The target is an ASCH domain-containing protein from Uabimicrobium amorphum, or possibly one domain of it. The site is a stretch of helices, loops and strands where aromatic and aliphatic side chains mix with charged ones, and the binder is an 86-residue minibinder. Every structure and binding effect here is computed, and none is measured.

Target: MENPMSELKGKNLEYWQHYCREKNVAEDTYVEAGMAGNSEITDGLLHLYLQGKKTAGSGLVQDYKQSGDPLPKIGNHWIILDAQQNPRCIVKTIAVEFHLFKDIPLRIAIAEGEGDSSLEYWRKGHRIFFSAFLADLGIDDLDEAEIVTEFFELVWK

Starting binder: MTSEEIFEKLMNAPIEEIREILKKMSKNELKDLLYFMLEKKENRSDIQKELIEEKNEIGELQKLAIGFILYMQMRKLGLRPRYPII

Edits are always in the binder, and the residues they touch belong to the target. The starting design serves as the current lead until a mutant beats it.

The first mutant pairs p.Leu70Phe with p.Arg75Gly, both in the binder's fifth helix. Leu70 rests on the target's Asn38 and Glu40, while Arg75 forms a salt bridge with Asp63 and lies against Phe133. The pair renders the binder far less potent in the prediction. No reliable pose emerges. Glycine gives up the salt bridge and may loosen the helix, though the bulkier phenylalanine could also be responsible.

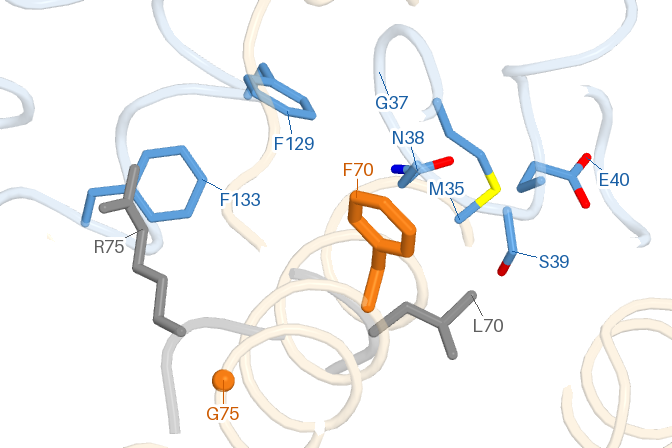
Here p.Leu70Phe and p.Arg75Gly appear near the target's Asn38, Glu40 and Phe133, with old side chains gray, new ones orange and target residues blue. These views use one predicted model apiece and draw its polar contacts as dashes; the discussion ignores those that don't recur across predictions.

Next come p.Glu42Gly and p.Ser45Asp, in a binder loop. Glu42 only grazes the target's Ala135, and Ser45 has no lasting partner. What these edits produce is tighter predicted binding, and the mutant becomes the current lead. Gly42 makes no stable contact, but Asp45 forms a salt bridge with Arg127. That charge pairing is a plausible reason, although glycine may also help the loop turn.

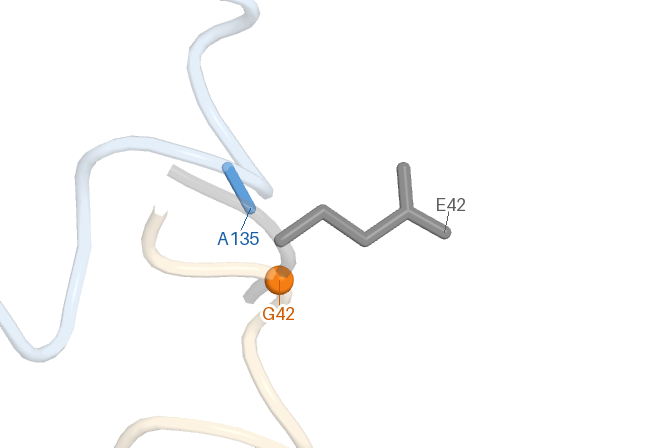
The edit p.Glu42Gly is shown beside the target's Ala135.

Another mutant combines p.Arg44Lys, at a loop position with no settled contact, and p.Arg80Val, in the binder's tail. Arg80 lies along the target's Asp63 and Tyr64 and pairs with Asp69. Here, predicted binding suffers badly. The model cannot place the binder with confidence. I suspect the valine, which is too short and greasy to stand in for arginine at an acidic patch, but it is not tested alone.

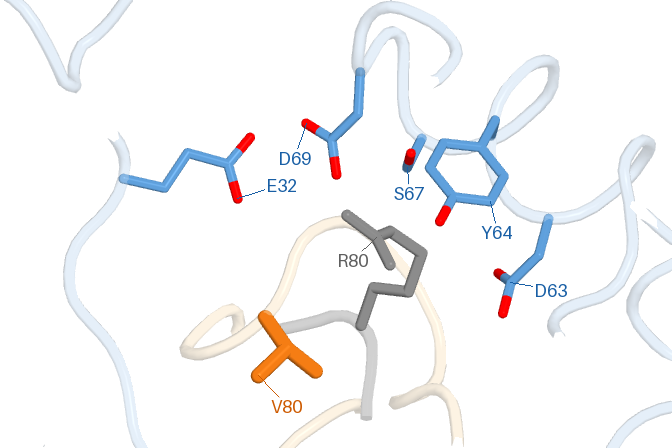
The edit p.Arg80Val is overlaid on the lead's pose, near the target's Asp63, Tyr64 and Asp69.

Now take p.Asn43Ser, p.Ile47Glu and p.Phe68Leu together. The binder's loop residue Asn43 hydrogen-bonds to the backbone of the target's Ser131, Ile47 in the fourth helix leans on Arg127, and Phe68 in the fifth covers Ile128 and Ala132. The trio seems to leave predicted affinity about intact, so the lead stays. Glu47 adds a salt bridge to Arg127, while Ser43 loses its hold and Leu68 keeps only Ile128. Gains and losses may cancel.

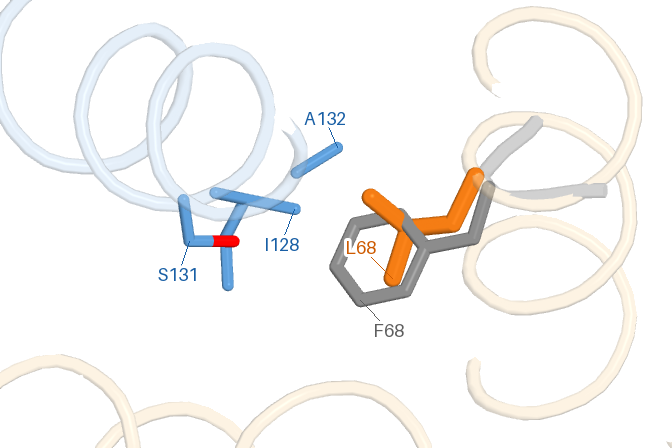
The edit p.Phe68Leu sits by the target's Ile128, Ser131 and Ala132.

Back in the tail, p.Arg82Met comes with p.Ile86Leu. Arg82 pairs with the target's Glu32, lies on Trp78 and shares a backbone hydrogen bond with Gly37. Ile86 nestles against Ile41, Gly44 and Leu45, its backbone bonding to Glu114. The way I see it, this is a large loss for predicted binding. No dependable pose is found. Removing a charge looks more drastic than rebranching an aliphatic side chain, but either could matter.

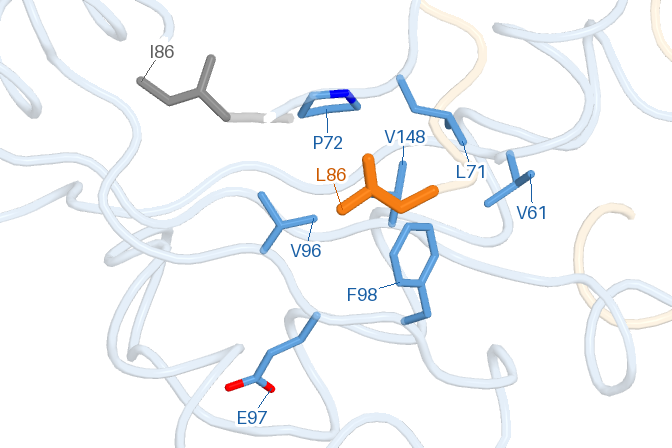
The edit p.Ile86Leu is overlaid on the lead's pose, with the target's Val61, Leu71 and Phe98 among the residues drawn.

The following mutant carries p.Arg75Ala and p.Ile85Val. Arg75 holds the target's Asp63 and Phe133, and Ile85, in the tail, touches Glu114, Gly125, His126 and Phe129. These edits render the binder less potent in the model. The pose shifts, Ala75 loses touch with the target, and Val85 ends up by Gly37, Gly57 and Ser58. Alanine suits a helix well, so the missing arginine side chain may matter in itself, though the smaller valine clouds that reading.

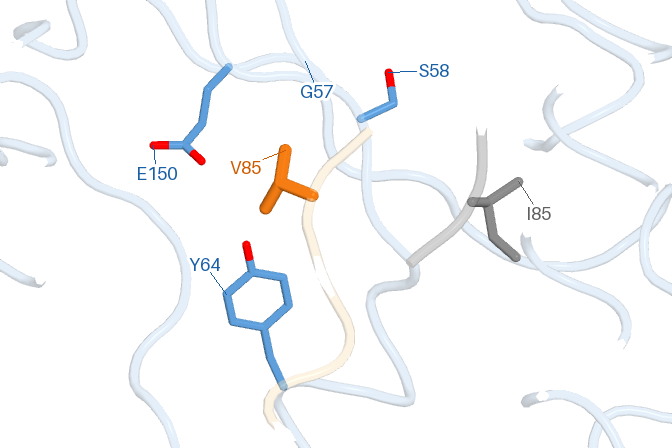
The edit p.Ile85Val appears near the target's Gly57 and Ser58, with the old binder overlaid on the new pose.

Then p.Met72His joins p.Ile85Gln. Met72, in the binder's fifth helix, touches the target's Ala132, and Ile85 sits between Glu114 and Phe129. What they produce is essentially unaltered predicted binding, and neither is kept. His72 lies against Phe133, and Gln85 hydrogen-bonds to Glu114 and His126. This spot has both polar and greasy walls, so new hydrogen bonds may offset lost packing.

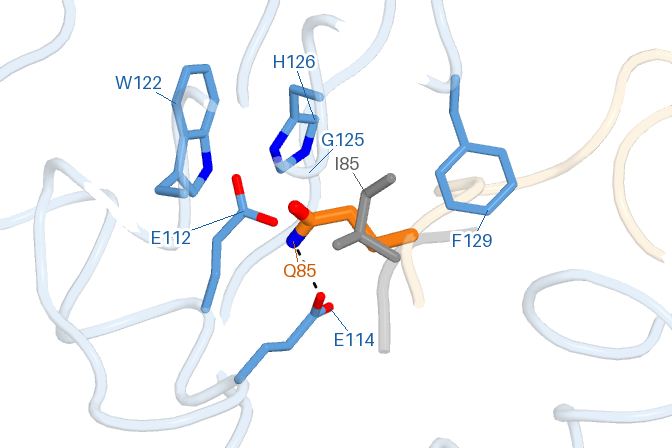
The edit p.Ile85Gln is shown among the target's Glu114, His126 and Phe129.

Consider p.Lys41Phe with p.Leu70Val. Lys41, in the binder's third helix, forms a salt bridge with the target's Asp136, and Leu70 spans Asn38 and Glu40. With this pair, predicted binding suffers. Phe41 merely brushes Ser131, Leu134 and Ala135, and Val70 reaches only Asn38. The binder's Arg75 picks up Asp136, but apparently that does not make up for the lost contacts.

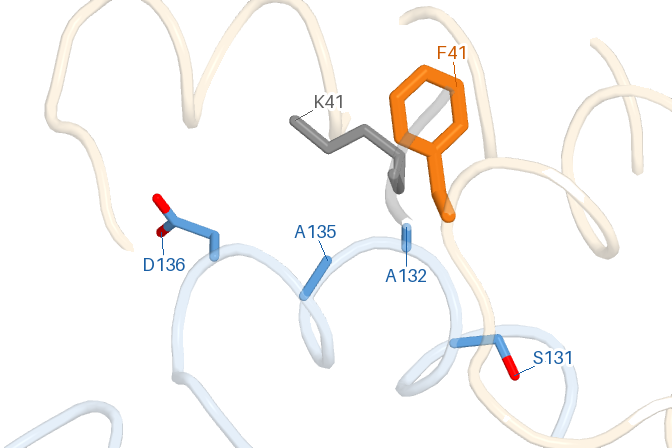
The edit p.Lys41Phe is drawn with the target's Ser131, Ala135 and Asp136.

On its own, p.Asn43Ser replaces the loop asparagine that bonds to the backbone of the target's Ser131. It seems to leave computed affinity roughly intact, and the lead is unchanged. Ser43 rests on Leu134 instead, which suggests that the original hydrogen bond is dispensable.

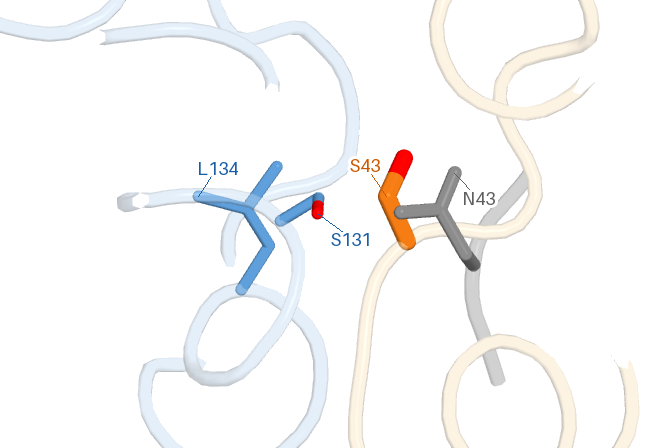
The edit p.Asn43Ser lies near the target's Ser131 and Leu134.

The next mutant sets p.Phe68Leu beside p.Tyr83Asp. Phe68 covers the target's Ile128 and Ala132. Tyr83, in the tail, lies against Gly57, Ser58, Trp78 and Phe152 and hydrogen-bonds to Tyr64 and Glu150. To my eye, this is a gain for predicted binding, and it becomes the current lead. Leu68 hardly reaches its neighbors, while Asp83 takes up a different spot, touching Leu45, hydrogen-bonding to Tyr49 and pairing with Lys54, despite the nearby Glu112 and Glu114. The binder's Arg80 and Arg82 also gain salt bridges to Glu32 and Glu150, respectively. The rearranged tail is the likelier cause, though neither edit is isolated.

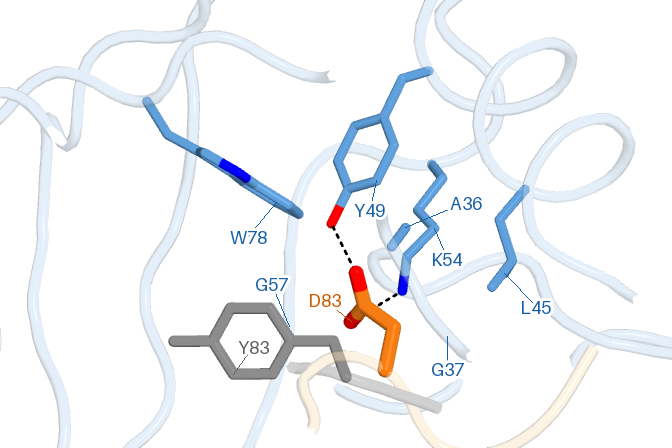
The edit p.Tyr83Asp is shown with the target's Leu45, Tyr49, Lys54 and Trp78.

In the binder's fourth helix, p.Leu51Ser accompanies p.Glu54Met. Leu51 lies across the target's Lys124, Arg127 and Ile128, and Glu54 pairs with Lys124. The edits render the binder less potent, as modelled. Neither new residue keeps a lasting contact, probably because serine is too small to fill the space and methionine has no charge to offer.

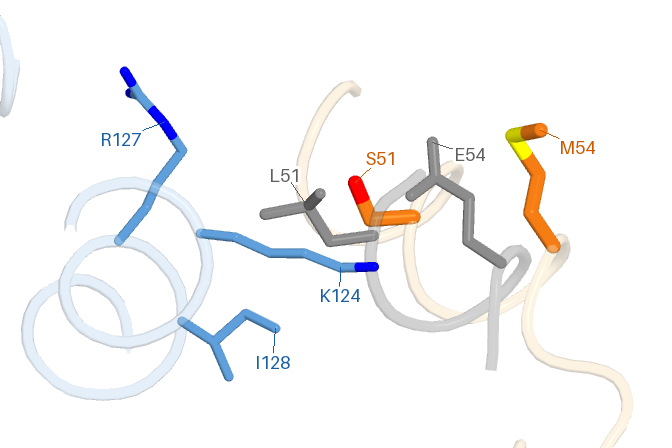
The edits p.Leu51Ser and p.Glu54Met are drawn with the target's Lys124, Arg127 and Ile128.

Now p.Ile47Glu returns alone, replacing the isoleucine that leans on the target's Arg127. What it produces is tighter predicted binding, making this the current lead. Glu47 keeps the packing and adds a salt bridge, which apparently outweighs having the target's Asp143 nearby. The binder's Asp45 also settles against Arg127 and Ser131. In the earlier trio, companion edits or the different lead may have masked this benefit.

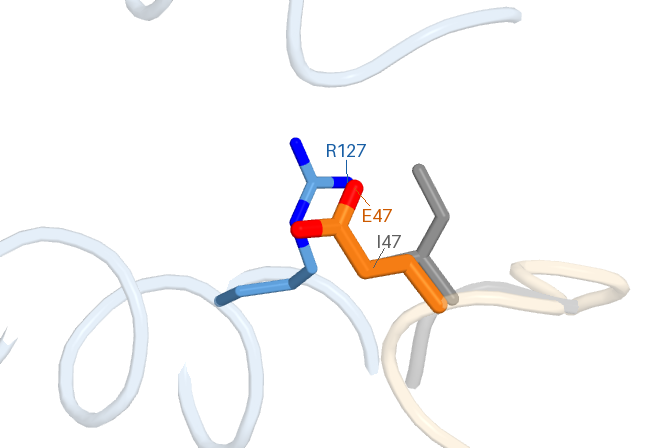
The edit p.Ile47Glu appears beside the target's Arg127.

Another pairing is p.Gln48His with p.Arg75Gln. Gln48, in the binder's fourth helix, bonds to the backbone of the target's Ile128 and touches Ser131, while Arg75 still holds Asp63 and Phe133. On this one, predicted binding suffers severely. The model settles on no trustworthy pose. Glutamine is long and polar but cannot form the salt bridge, and a rigid histidine may fit poorly where Gln48 sits.

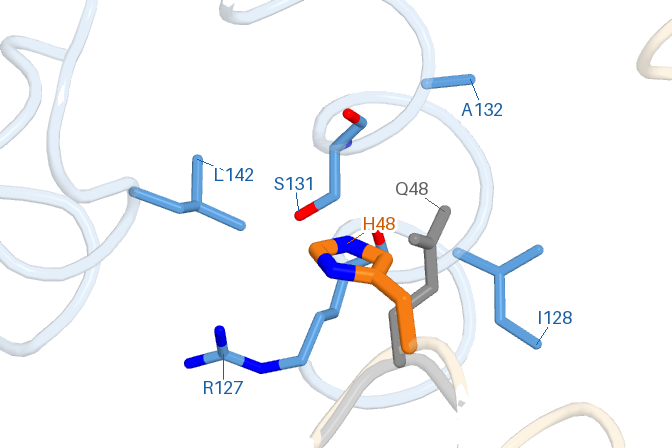
The edit p.Gln48His is overlaid on the lead's pose, near the target's Arg127, Ile128 and Ser131.

Then come p.Glu47Lys and p.Ile85Phe. Glu47 pairs with the target's Arg127, and Ile85 touches Glu114, Tyr121, Gly125, His126 and Phe129. Together they seem to diminish predicted affinity. Lys47 finds Asp143 but puts a positive charge beside Arg127, and the binder's Asp45 loses its grip on Ser131. Phe85 keeps the old neighbors except Glu114. Charge repulsion is my preferred explanation, though the ring may contribute.

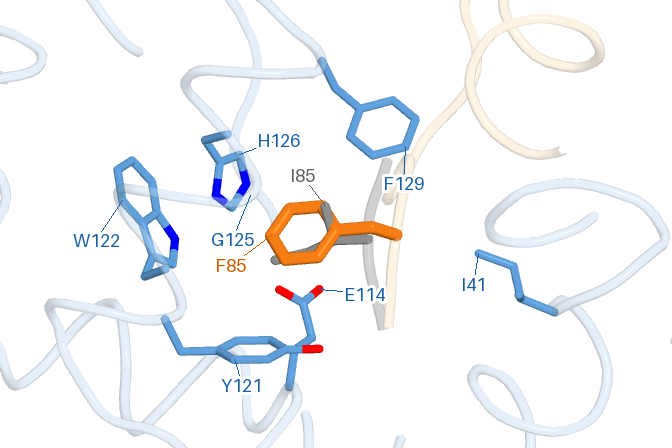
The edit p.Ile85Phe is shown among the target's Tyr121, Gly125, His126 and Phe129.

A further mutant brings p.Tyr35Phe in the binder's third helix, p.Asp46Glu in the fourth and p.Glu57Ser in a loop. None of the old residues has a lasting partner on the target. As I read it, the set is a gain for predicted binding, and it becomes the current lead. The new residues make no stable contact either, so the contacts do not explain the result.

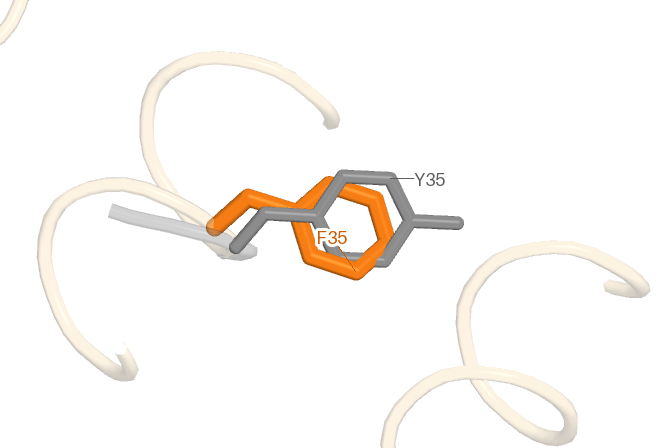
The edit p.Tyr35Phe is shown, with no target residue close enough to draw.

That mutant is the best overall, with a confidently modelled interface and far better predicted binding than the start. It carries p.Tyr35Phe, p.Glu42Gly, p.Ser45Asp, p.Asp46Glu, p.Ile47Glu, p.Glu57Ser, p.Phe68Leu and p.Tyr83Asp.

Final binder: MTSEEIFEKLMNAPIEEIREILKKMSKNELKDLLFFMLEKKGNRDEEQKELIEEKNSIGELQKLAIGLILYMQMRKLGLRPRDPII

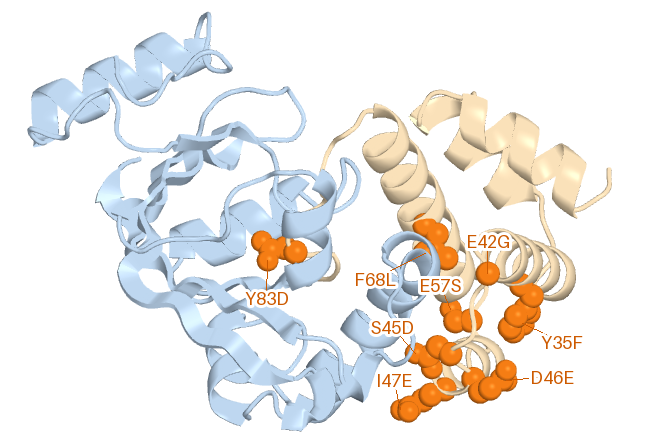
The whole final complex has the target in pale blue and the binder in pale orange, with orange spheres marking side chains that differ from the start.

The predictions favor a binder that matches this target's charges patch by patch. Acidic side chains at binder positions 45 and 47 suit the target's Arg127, with the clearest evidence at 47, and an aspartate at 83 suits Lys54. Facing the target's acids, they favor keeping Lys41 for Asp136, Arg75 for Asp63, Arg80 for Asp69 and Glu32, and Arg82 for Glu32 and Glu150.

Between those charges, the best design relies on packing: binder Gln48 and Leu51 at the target's Ile128, Leu70 at Asn38 and Glu40, Tyr71 at Phe129 and Phe133, Ile85 at His126 and Phe129, and Ile86 at Ile41 and Leu45. Binder positions 43, 68 and 72 look more forgiving, and 85 appears to accept glutamine. Most edits came in groups, so individual blame is uncertain, but the predictions argue against removing the interface arginines, shrinking Leu51 or placing a positive charge beside the target's Arg127.